Interviewer: The starting design is a 76-residue minibinder with this sequence: GARARLLRAAAALLNYLVNATEREQFKRLRRAFKAVVEDGVKLSPETEREIEEVVSRNGPRNRRAFDEFLEAARAA

Its target is a PemK family transcriptional regulator from the Parcubacteria group, or possibly one domain of it: MSFDFDNMYCGAIHRGDIILFFEDGKTQECPAVVVQDDALNQGLPTVICAKIEPYQKGDDVFVNEVLLPKEETGLGKDSICMLHKLETIERVQIVAKKAELPEETIQRIYHAVDITLGRFRDRV

Predicted complex (target, then binder):
Amino acid sequence: MSFDFDNMYCGAIHRGDIILFFEDGKTQECPAVVVQDDALNQGLPTVICAKIEPYQKGDDVFVNEVLLPKEETGLGKDSICMLHKLETIERVQIVAKKAELPEETIQRIYHAVDITLGRFRDRV
Amino acid sequence: GARARLLRAAAALLNYLVNATEREQFKRLRRAFKAVVEDGVKLSPETEREIEEVVSRNGPRNRRAFDEFLEAARAA
Repeated sequence: MSFDFDNMYCGAIHRGDIILFFEDGKTQECPAVVVQDDALNQGLPTVICAKIEPYQKGDDVFVNEVLLPKEETGLGKDSICMLHKLETIERVQIVAKKAELPEETIQRIYHAVDITLGRFRDRV
Repeated sequence: GARARLLRAAAALLNYLVNATEREQFKRLRRAFKAVVEDGVKLSPETEREIEEVVSRNGPRNRRAFDEFLEAARAA
């Protein structure tokens, strides 16, 4: 576990927030979007998030991914949120909040989660 | 080691307290935990009572995290 008492983000975390966190054993900040529901964000010691990587021009954006414009995330470049790369992190790993995604973008993210989990196949 | 266990226990408790306390209260408690972990000081009785009050109005997982921190601190 990588934890620095002085680096911890102390504010509230909500669904759709763009955050930076430290992976265990790493010193490089990793961007992610919080996908965990706010009732759980309030009570759990952990947060489910989806990793974000820079968008490379010419790359396909697959149905399980969401393109995030830099204007929405406060990250210096357009990015891709990958819903197949979900991580559960400890709340103390969060070191910054960069932005709050608009509801429309959050809805696209949850659509991609449903695709990732095969939820459309589970209809009865 | 004992210090690594104490750091893990402090972090585990902070995971809960950040949601259960106001921002300035949280920052003060975090400073106290840092001193316990890094400088080997004992948690003051006043701070223990403060955390106890927070834990008592939250769920049993908060309680267990606090108990584990106190055990780790005694062992260090």

How does the binder sit?

Designer: All structures and binding outcomes here are computed, not measured. The binder uses its first two helices. Its L7, A10, L14, R30, K34 and V37 surround target F5, with K34 forming a salt bridge to target D6. Binder V18 and F26 cover target M8 and C10, while A11 meets target M1 and F3. On the polar side, binder N15 hydrogen-bonds to target E90 and the backbone of R91 and V92, and binder N19 to the backbone of target N41 and L44.

Interviewer: Each round is compared with the parent, the best design so far. What comes of R to Q at binder position 8?

Designer: The mutation is predicted to be neutral, so the parent stays. Glutamine in this first-helix position rests against target M1 just as arginine does, which suggests that this contact needs no positive charge.

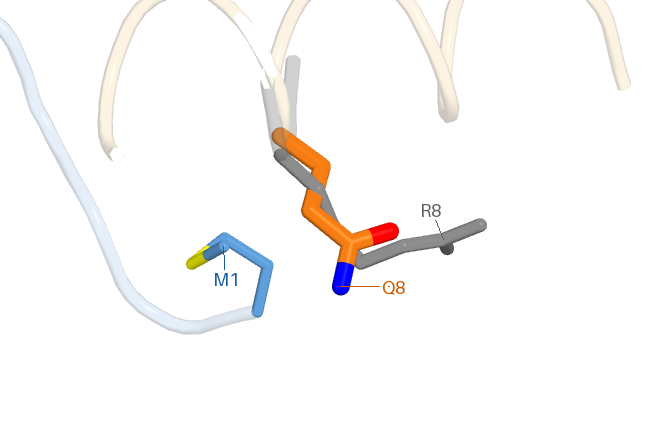
R to Q at position 8 beside target M1, with the old side chain gray, the new one orange and target residues blue. Dashes in these pictures mark polar contacts in a single prediction; a bond that most other predictions lack is treated as absent in the text.

Interviewer: What about R to E at position 8, F to Q at position 26 and R to I at position 61 together?

Designer: Predicted affinity decreases. Binder E8 lets go of target M1, and I61, in the fourth helix, loses a faint contact with target L44. In the second helix, Q26 keeps target C10 and hydrogen-bonds to the G11 backbone, but gives up M8. Losing aromatic cover over that methionine may be costly, though no mutation is tested alone.

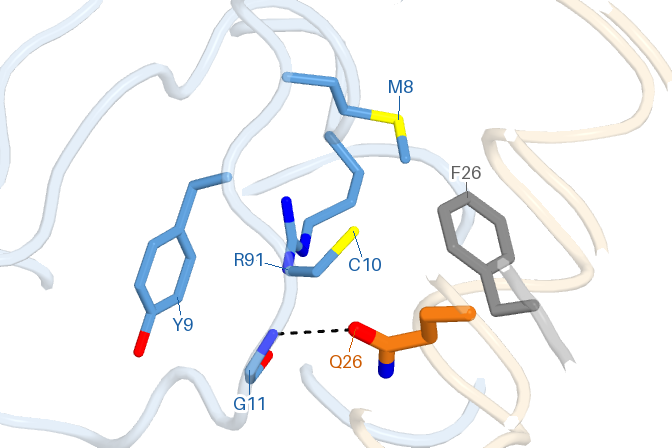
F to Q at position 26, with target M8, C10, G11 and R91.

Interviewer: And V to I at position 18?

Designer: Predicted binding is essentially unchanged. The larger side chain still meets target C10 and R91 but no longer M8, and binder R30 loses its bond to the M8 backbone. The extra carbon seems tolerated without adding anything, and valine stays.

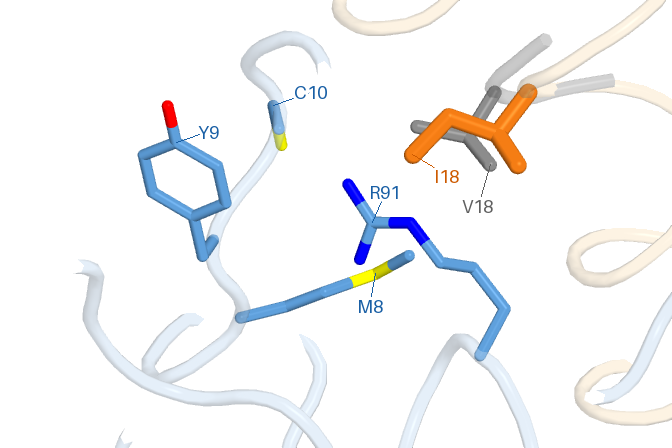
V to I at position 18, with target M8, C10 and R91.

Interviewer: How do A to G at position 10, N to L at position 19 and F to M at position 26 fare?

Designer: The set is predicted to be strongly deleterious. Binder G10 hardly reaches target F5, while M26 retains M8 and C10. Binder L19 lies against target Q42, G43, L44 and R91, but its side chain cannot make asparagine's hydrogen bonds. Those lost bonds and glycine's tendency to loosen a helix are both plausible causes.

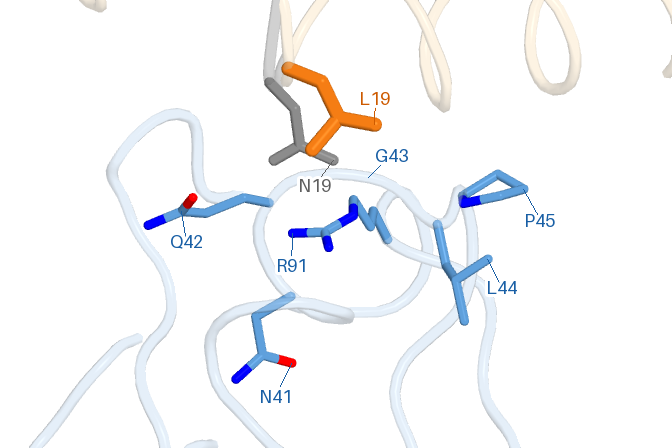
N to L at position 19, with target N41, Q42, G43, L44 and R91.

Interviewer: Take Y to R at position 16, F to L at position 33 and V to P at position 36.

Designer: These are predicted to destabilize the complex severely, and no reliable binding arrangement emerges. In the parent, Y16 lies on target P45, F33 grazes target F5 and V36 makes no lasting contact. Proline could disrupt the second helix, or the tyrosine could be missed; the effects cannot be separated.

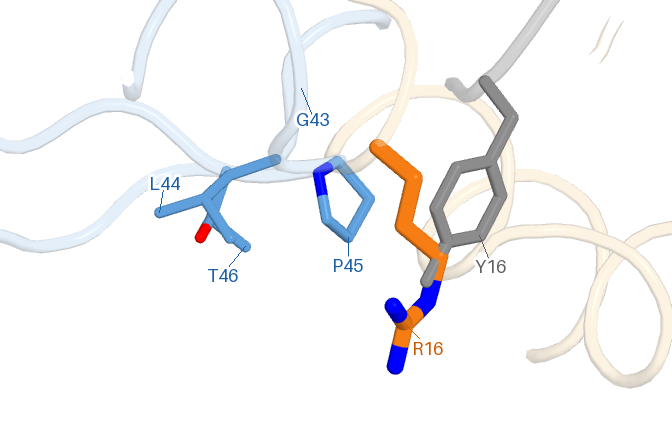
Y to R at position 16, with the variant overlaid on the earlier design's pose near target G43, L44, P45 and T46.

Interviewer: What does F to W at position 33 do alone?

Designer: Predicted affinity falls sharply, again without a trustworthy pose. Since binder F33 only brushes target F5, a lost contact explains little. Tryptophan may be too bulky for the surrounding binder structure.

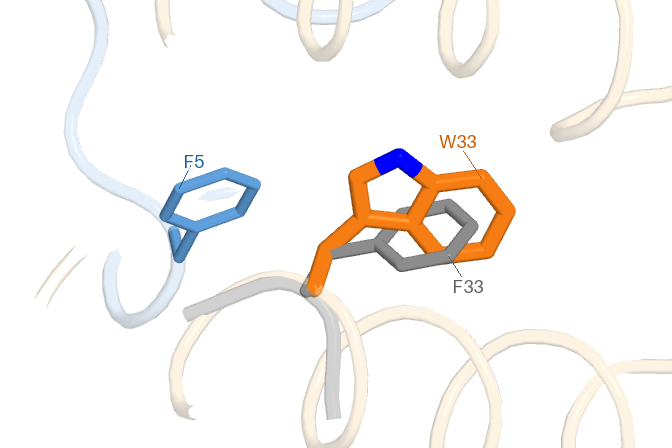
F to W at position 33, with target F5.

Interviewer: Next is R to N at position 30.

Designer: That is predicted to weaken binding. From the second helix, arginine lies against target F5 and hydrogen-bonds to the backbone of F5 and M8. The shorter asparagine keeps only the bond to F5, so arginine's reach and packing surface probably matter.

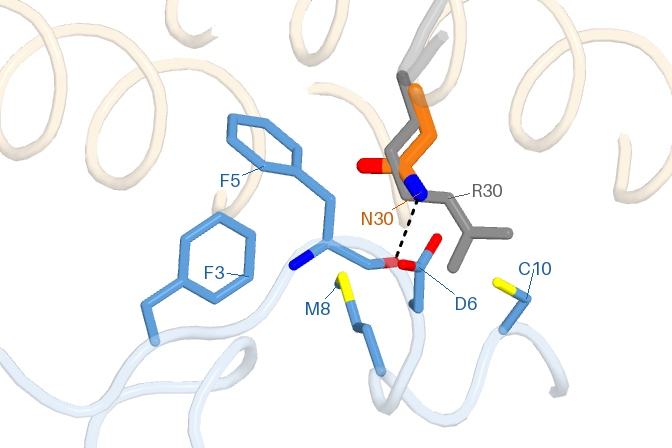
R to N at position 30, with target F5, D6 and M8.

Interviewer: And E to M at position 38?

Designer: It is predicted to be neutral and is not kept. Binder E38 sits at the fringe of target F5, and methionine makes no stable contact at all. A hydrophobic side chain here apparently finds nothing to cover.

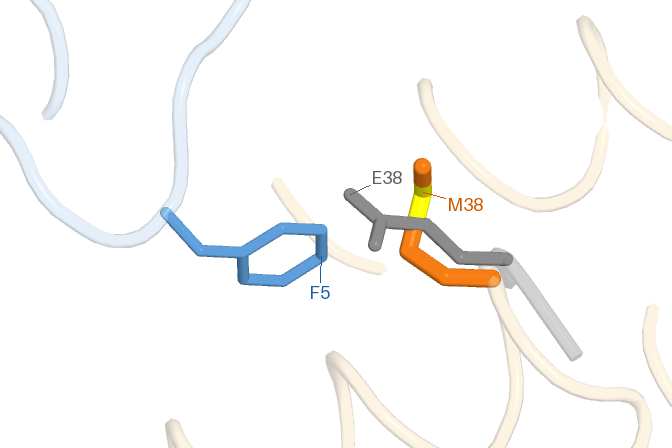
E to M at position 38, with target F5.

Interviewer: How about A to M at position 11?

Designer: The mutation is predicted to strengthen binding, and this design becomes the parent. Alanine touches target M1 and F3; methionine gives up M1, keeps F3 and extends to V92. Binder L7 also picks up F3. A long, flexible, nonpolar side chain likely suits the space between target F3 and V92.

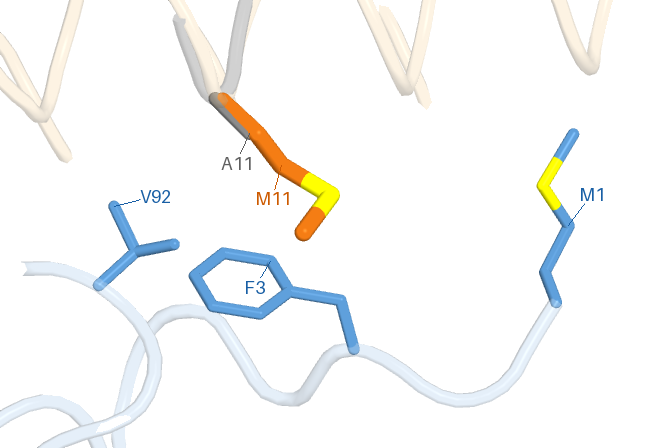
A to M at position 11, with target M1, F3 and V92.

Interviewer: What follows from A to T at position 12?

Designer: Predicted affinity increases, so T12 joins M11 in the parent. Neither alanine nor threonine here holds a contact with the target. Nearby, binder R8 gains a salt bridge to target E90, while binder N15 stops packing against R91. A small shift of the first helix could be responsible, but any benefit looks indirect.

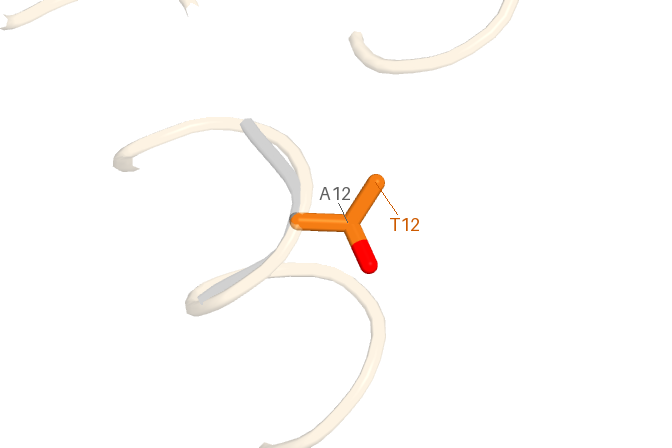
A to T at position 12, with no target residue close enough to draw.

Interviewer: And N to A at position 15?

Designer: This is predicted to be deleterious. Alanine touches target P45 and R91, but cannot hydrogen-bond to E90 or the backbone of R91 and V92. The salt bridge from binder R8 also disappears, as does binder N19's bond to target L44. These polar losses may contribute, and N15 stays.

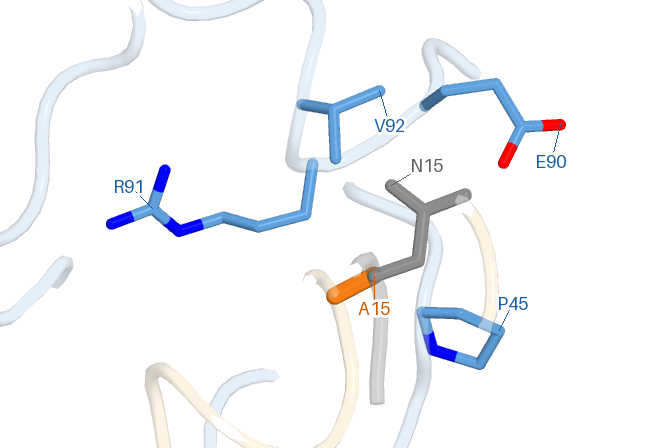
N to A at position 15, with target P45, E90, R91 and V92.

Interviewer: Consider M to Y at position 11, N to Y at position 19 and R to L at position 23.

Designer: Together they are predicted to weaken binding greatly, leaving no dependable pose. The parent's M11 fits against target F3 and V92, its N19 bonds to the target loop at L44, and its R23 skims target C10. Rigid tyrosine rings might crowd either of the first two sites, but no single mutation can be blamed.

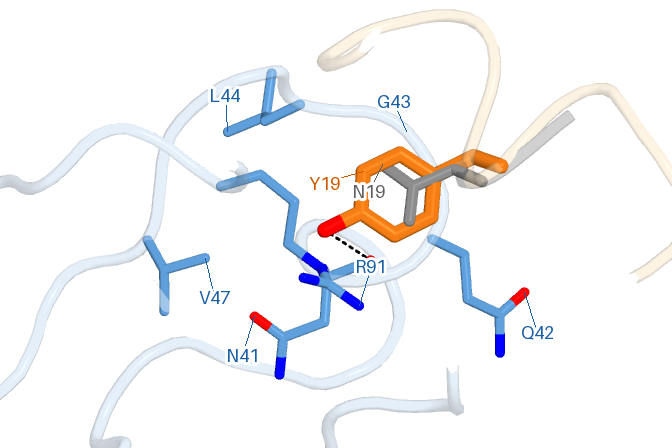
N to Y at position 19, with target N41, Q42, G43, L44 and R91.

Interviewer: What about N to G at position 15?

Designer: Predicted affinity stays about level, and the parent is retained. Glycine loses asparagine's hydrogen bonds and only skims the target, while binder T12 reaches target P45 and binder N19 gains a bond to the Q42 backbone. Perhaps having no side chain lets the helix settle differently. The contacts don't fully explain why glycine fares better than alanine, but the N15 bonds are evidently dispensable in some settings.

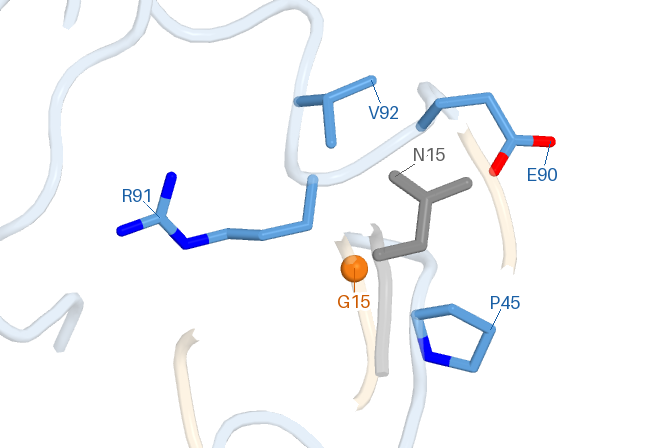
N to G at position 15, with target P45, E90, R91 and V92.

Interviewer: And M to A at position 11?

Designer: The reversal is predicted to destabilize the complex. Alanine keeps target F3 but falls short of V92, and new contacts from binder R8 to target M1 and binder L14 to target F3 do not compensate. That supports the inference that methionine's reach is useful, and M11 stays.

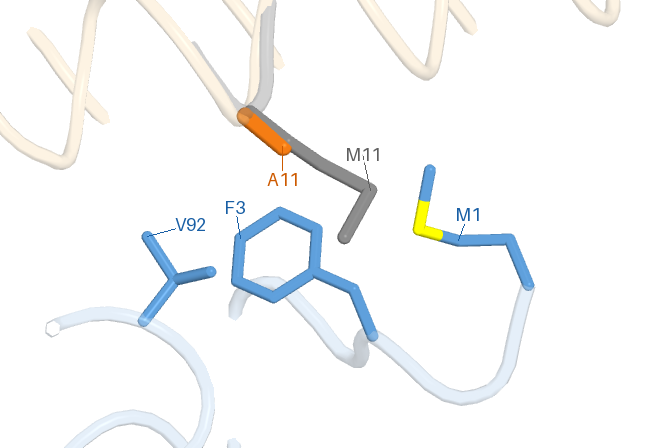
M to A at position 11, with target M1, F3 and V92.

Interviewer: How does N to I at position 15 fare?

Designer: A large drop in affinity is predicted, with no credible pose. Isoleucine is branched close to the backbone and offers no side-chain hydrogen bonds. Because glycine is tolerated, lost bonds alone cannot explain this; nonpolar bulk probably fits poorly among target P45, E90, R91 and V92.

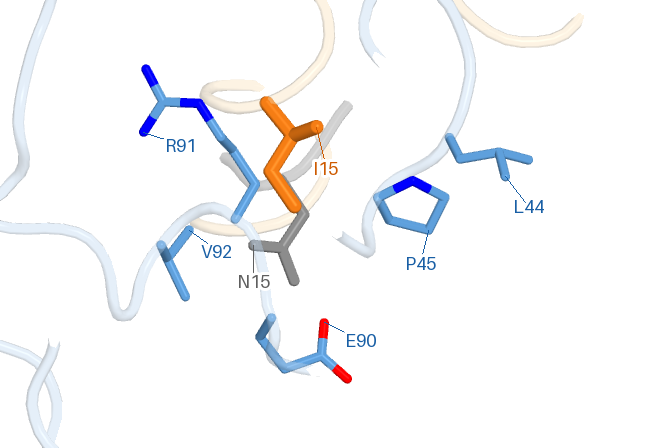
N to I at position 15, with target L44, P45, E90, R91 and V92.

Interviewer: Now take R to E at position 23, F to I at position 33 and R to E at position 57.

Designer: The combination is predicted to be beneficial, and all three enter the parent. Binder E23 settles against target C10, which arginine only skims. Binder I33 remains marginal to target F5, position 57 in the third helix stays out of contact, and binder R30 loses its bond to target M8. Less positive charge might suit this acidic target, or internal packing might improve, but the credit cannot be assigned.

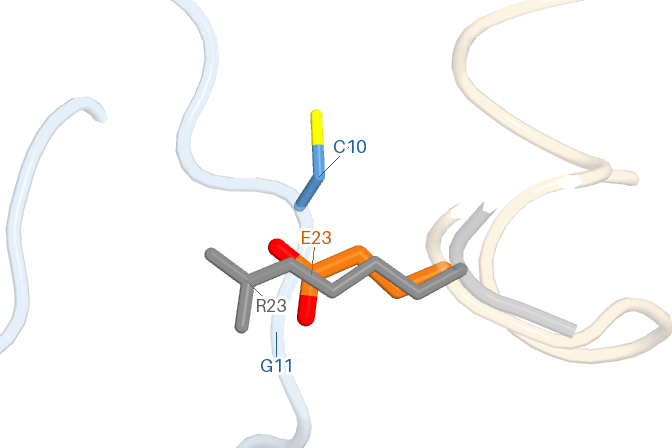
R to E at position 23, with target C10 and G11.

Interviewer: What does A to K at position 9 bring?

Designer: No real change in binding is predicted, so alanine stays. Neither residue engages the target from this first-helix position, and binder L7's lost contact with target S2 seems to matter little.

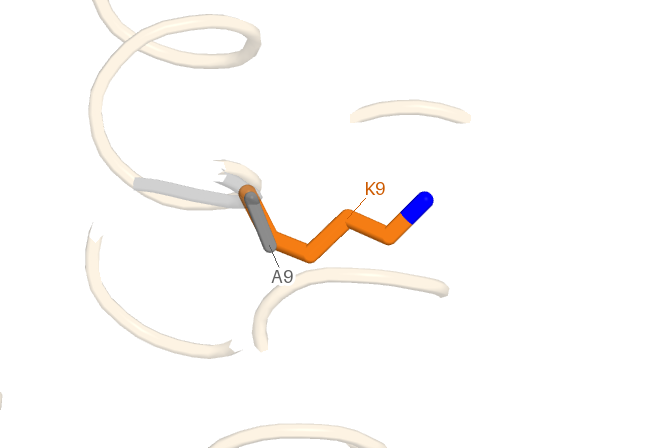
A to K at position 9, with no target residue close enough to draw.

Interviewer: And E to R at position 48?

Designer: This too is predicted to be neutral and is left out. The third-helix site makes no target contact with either charge. Its indifference cautions against explaining the earlier gain by net charge alone.

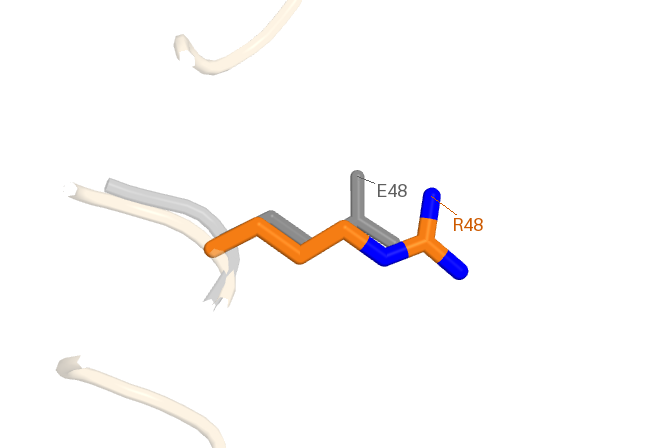
E to R at position 48, with no target residue close enough to draw.

Interviewer: What about L to E at position 7?

Designer: Predicted affinity holds roughly steady, and the parent stands. Leucine touches target M1, S2, F3 and F5. Glutamate keeps S2 and F3 and hydrogen-bonds to the F3 backbone, which may offset the lost hydrophobic packing.

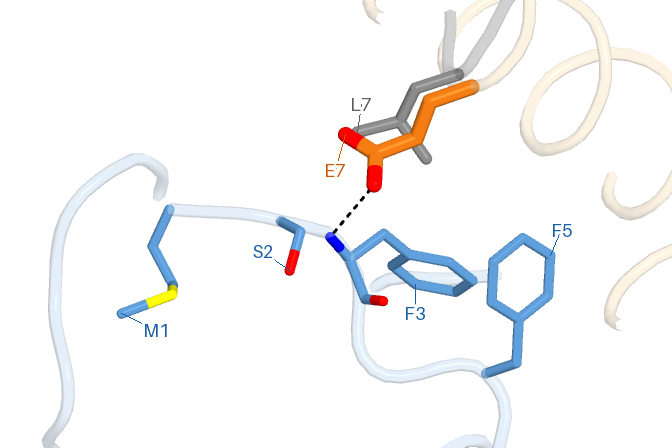
L to E at position 7, with target M1, S2, F3 and F5.

Interviewer: Which design comes out best overall?

Designer: The one carrying M11, T12, E23, I33 and E57. It is predicted to bind far better than the start, with a confidently modelled interface. Its sequence is: GARARLLRAAMTLLNYLVNATEEEQFKRLRRAIKAVVEDGVKLSPETEREIEEVVSENGPRNRRAFDEFLEAARAA

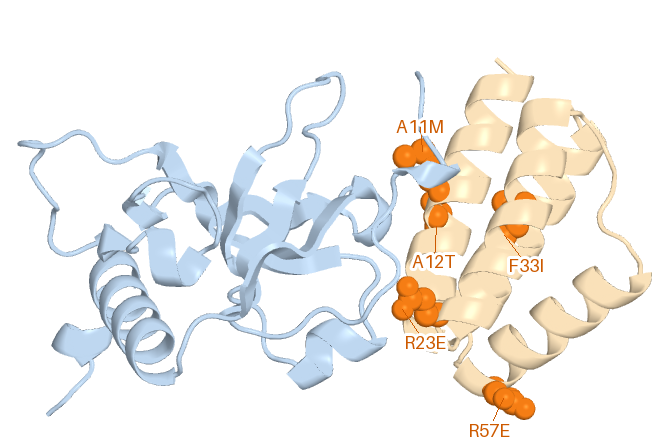
The final complex, with the target pale blue, the binder pale orange and side chains that differ from the start as orange spheres.

Interviewer: So what does this target want from a binder?

Designer: The predictions favor nonpolar cover over target F3, F5, M8, C10 and V92. Methionine at binder position 11 spans F3 and V92, and the long arginine at position 30 both packs against F5 and bonds to its backbone. Binder L14 and V37 also flank F5, while V18 and F26 cover M8 and C10, though most of these lack an individual test.

Against the target backbone, the predictions favor keeping the small polar N15 and N19, with glycine tolerated at 15 and the case for N19 resting on combined mutations. They also favor T12, and E23, I33 and E57 as a group, for less clear reasons. Positions 7, 8, 9, 38 and 48 each accept a change. The choices to avoid are alanine at 11, alanine or isoleucine at 15, asparagine at 30 and tryptophan at 33, with caution over large hydrophobic residues at 19 and helix breakers at 10 and 36.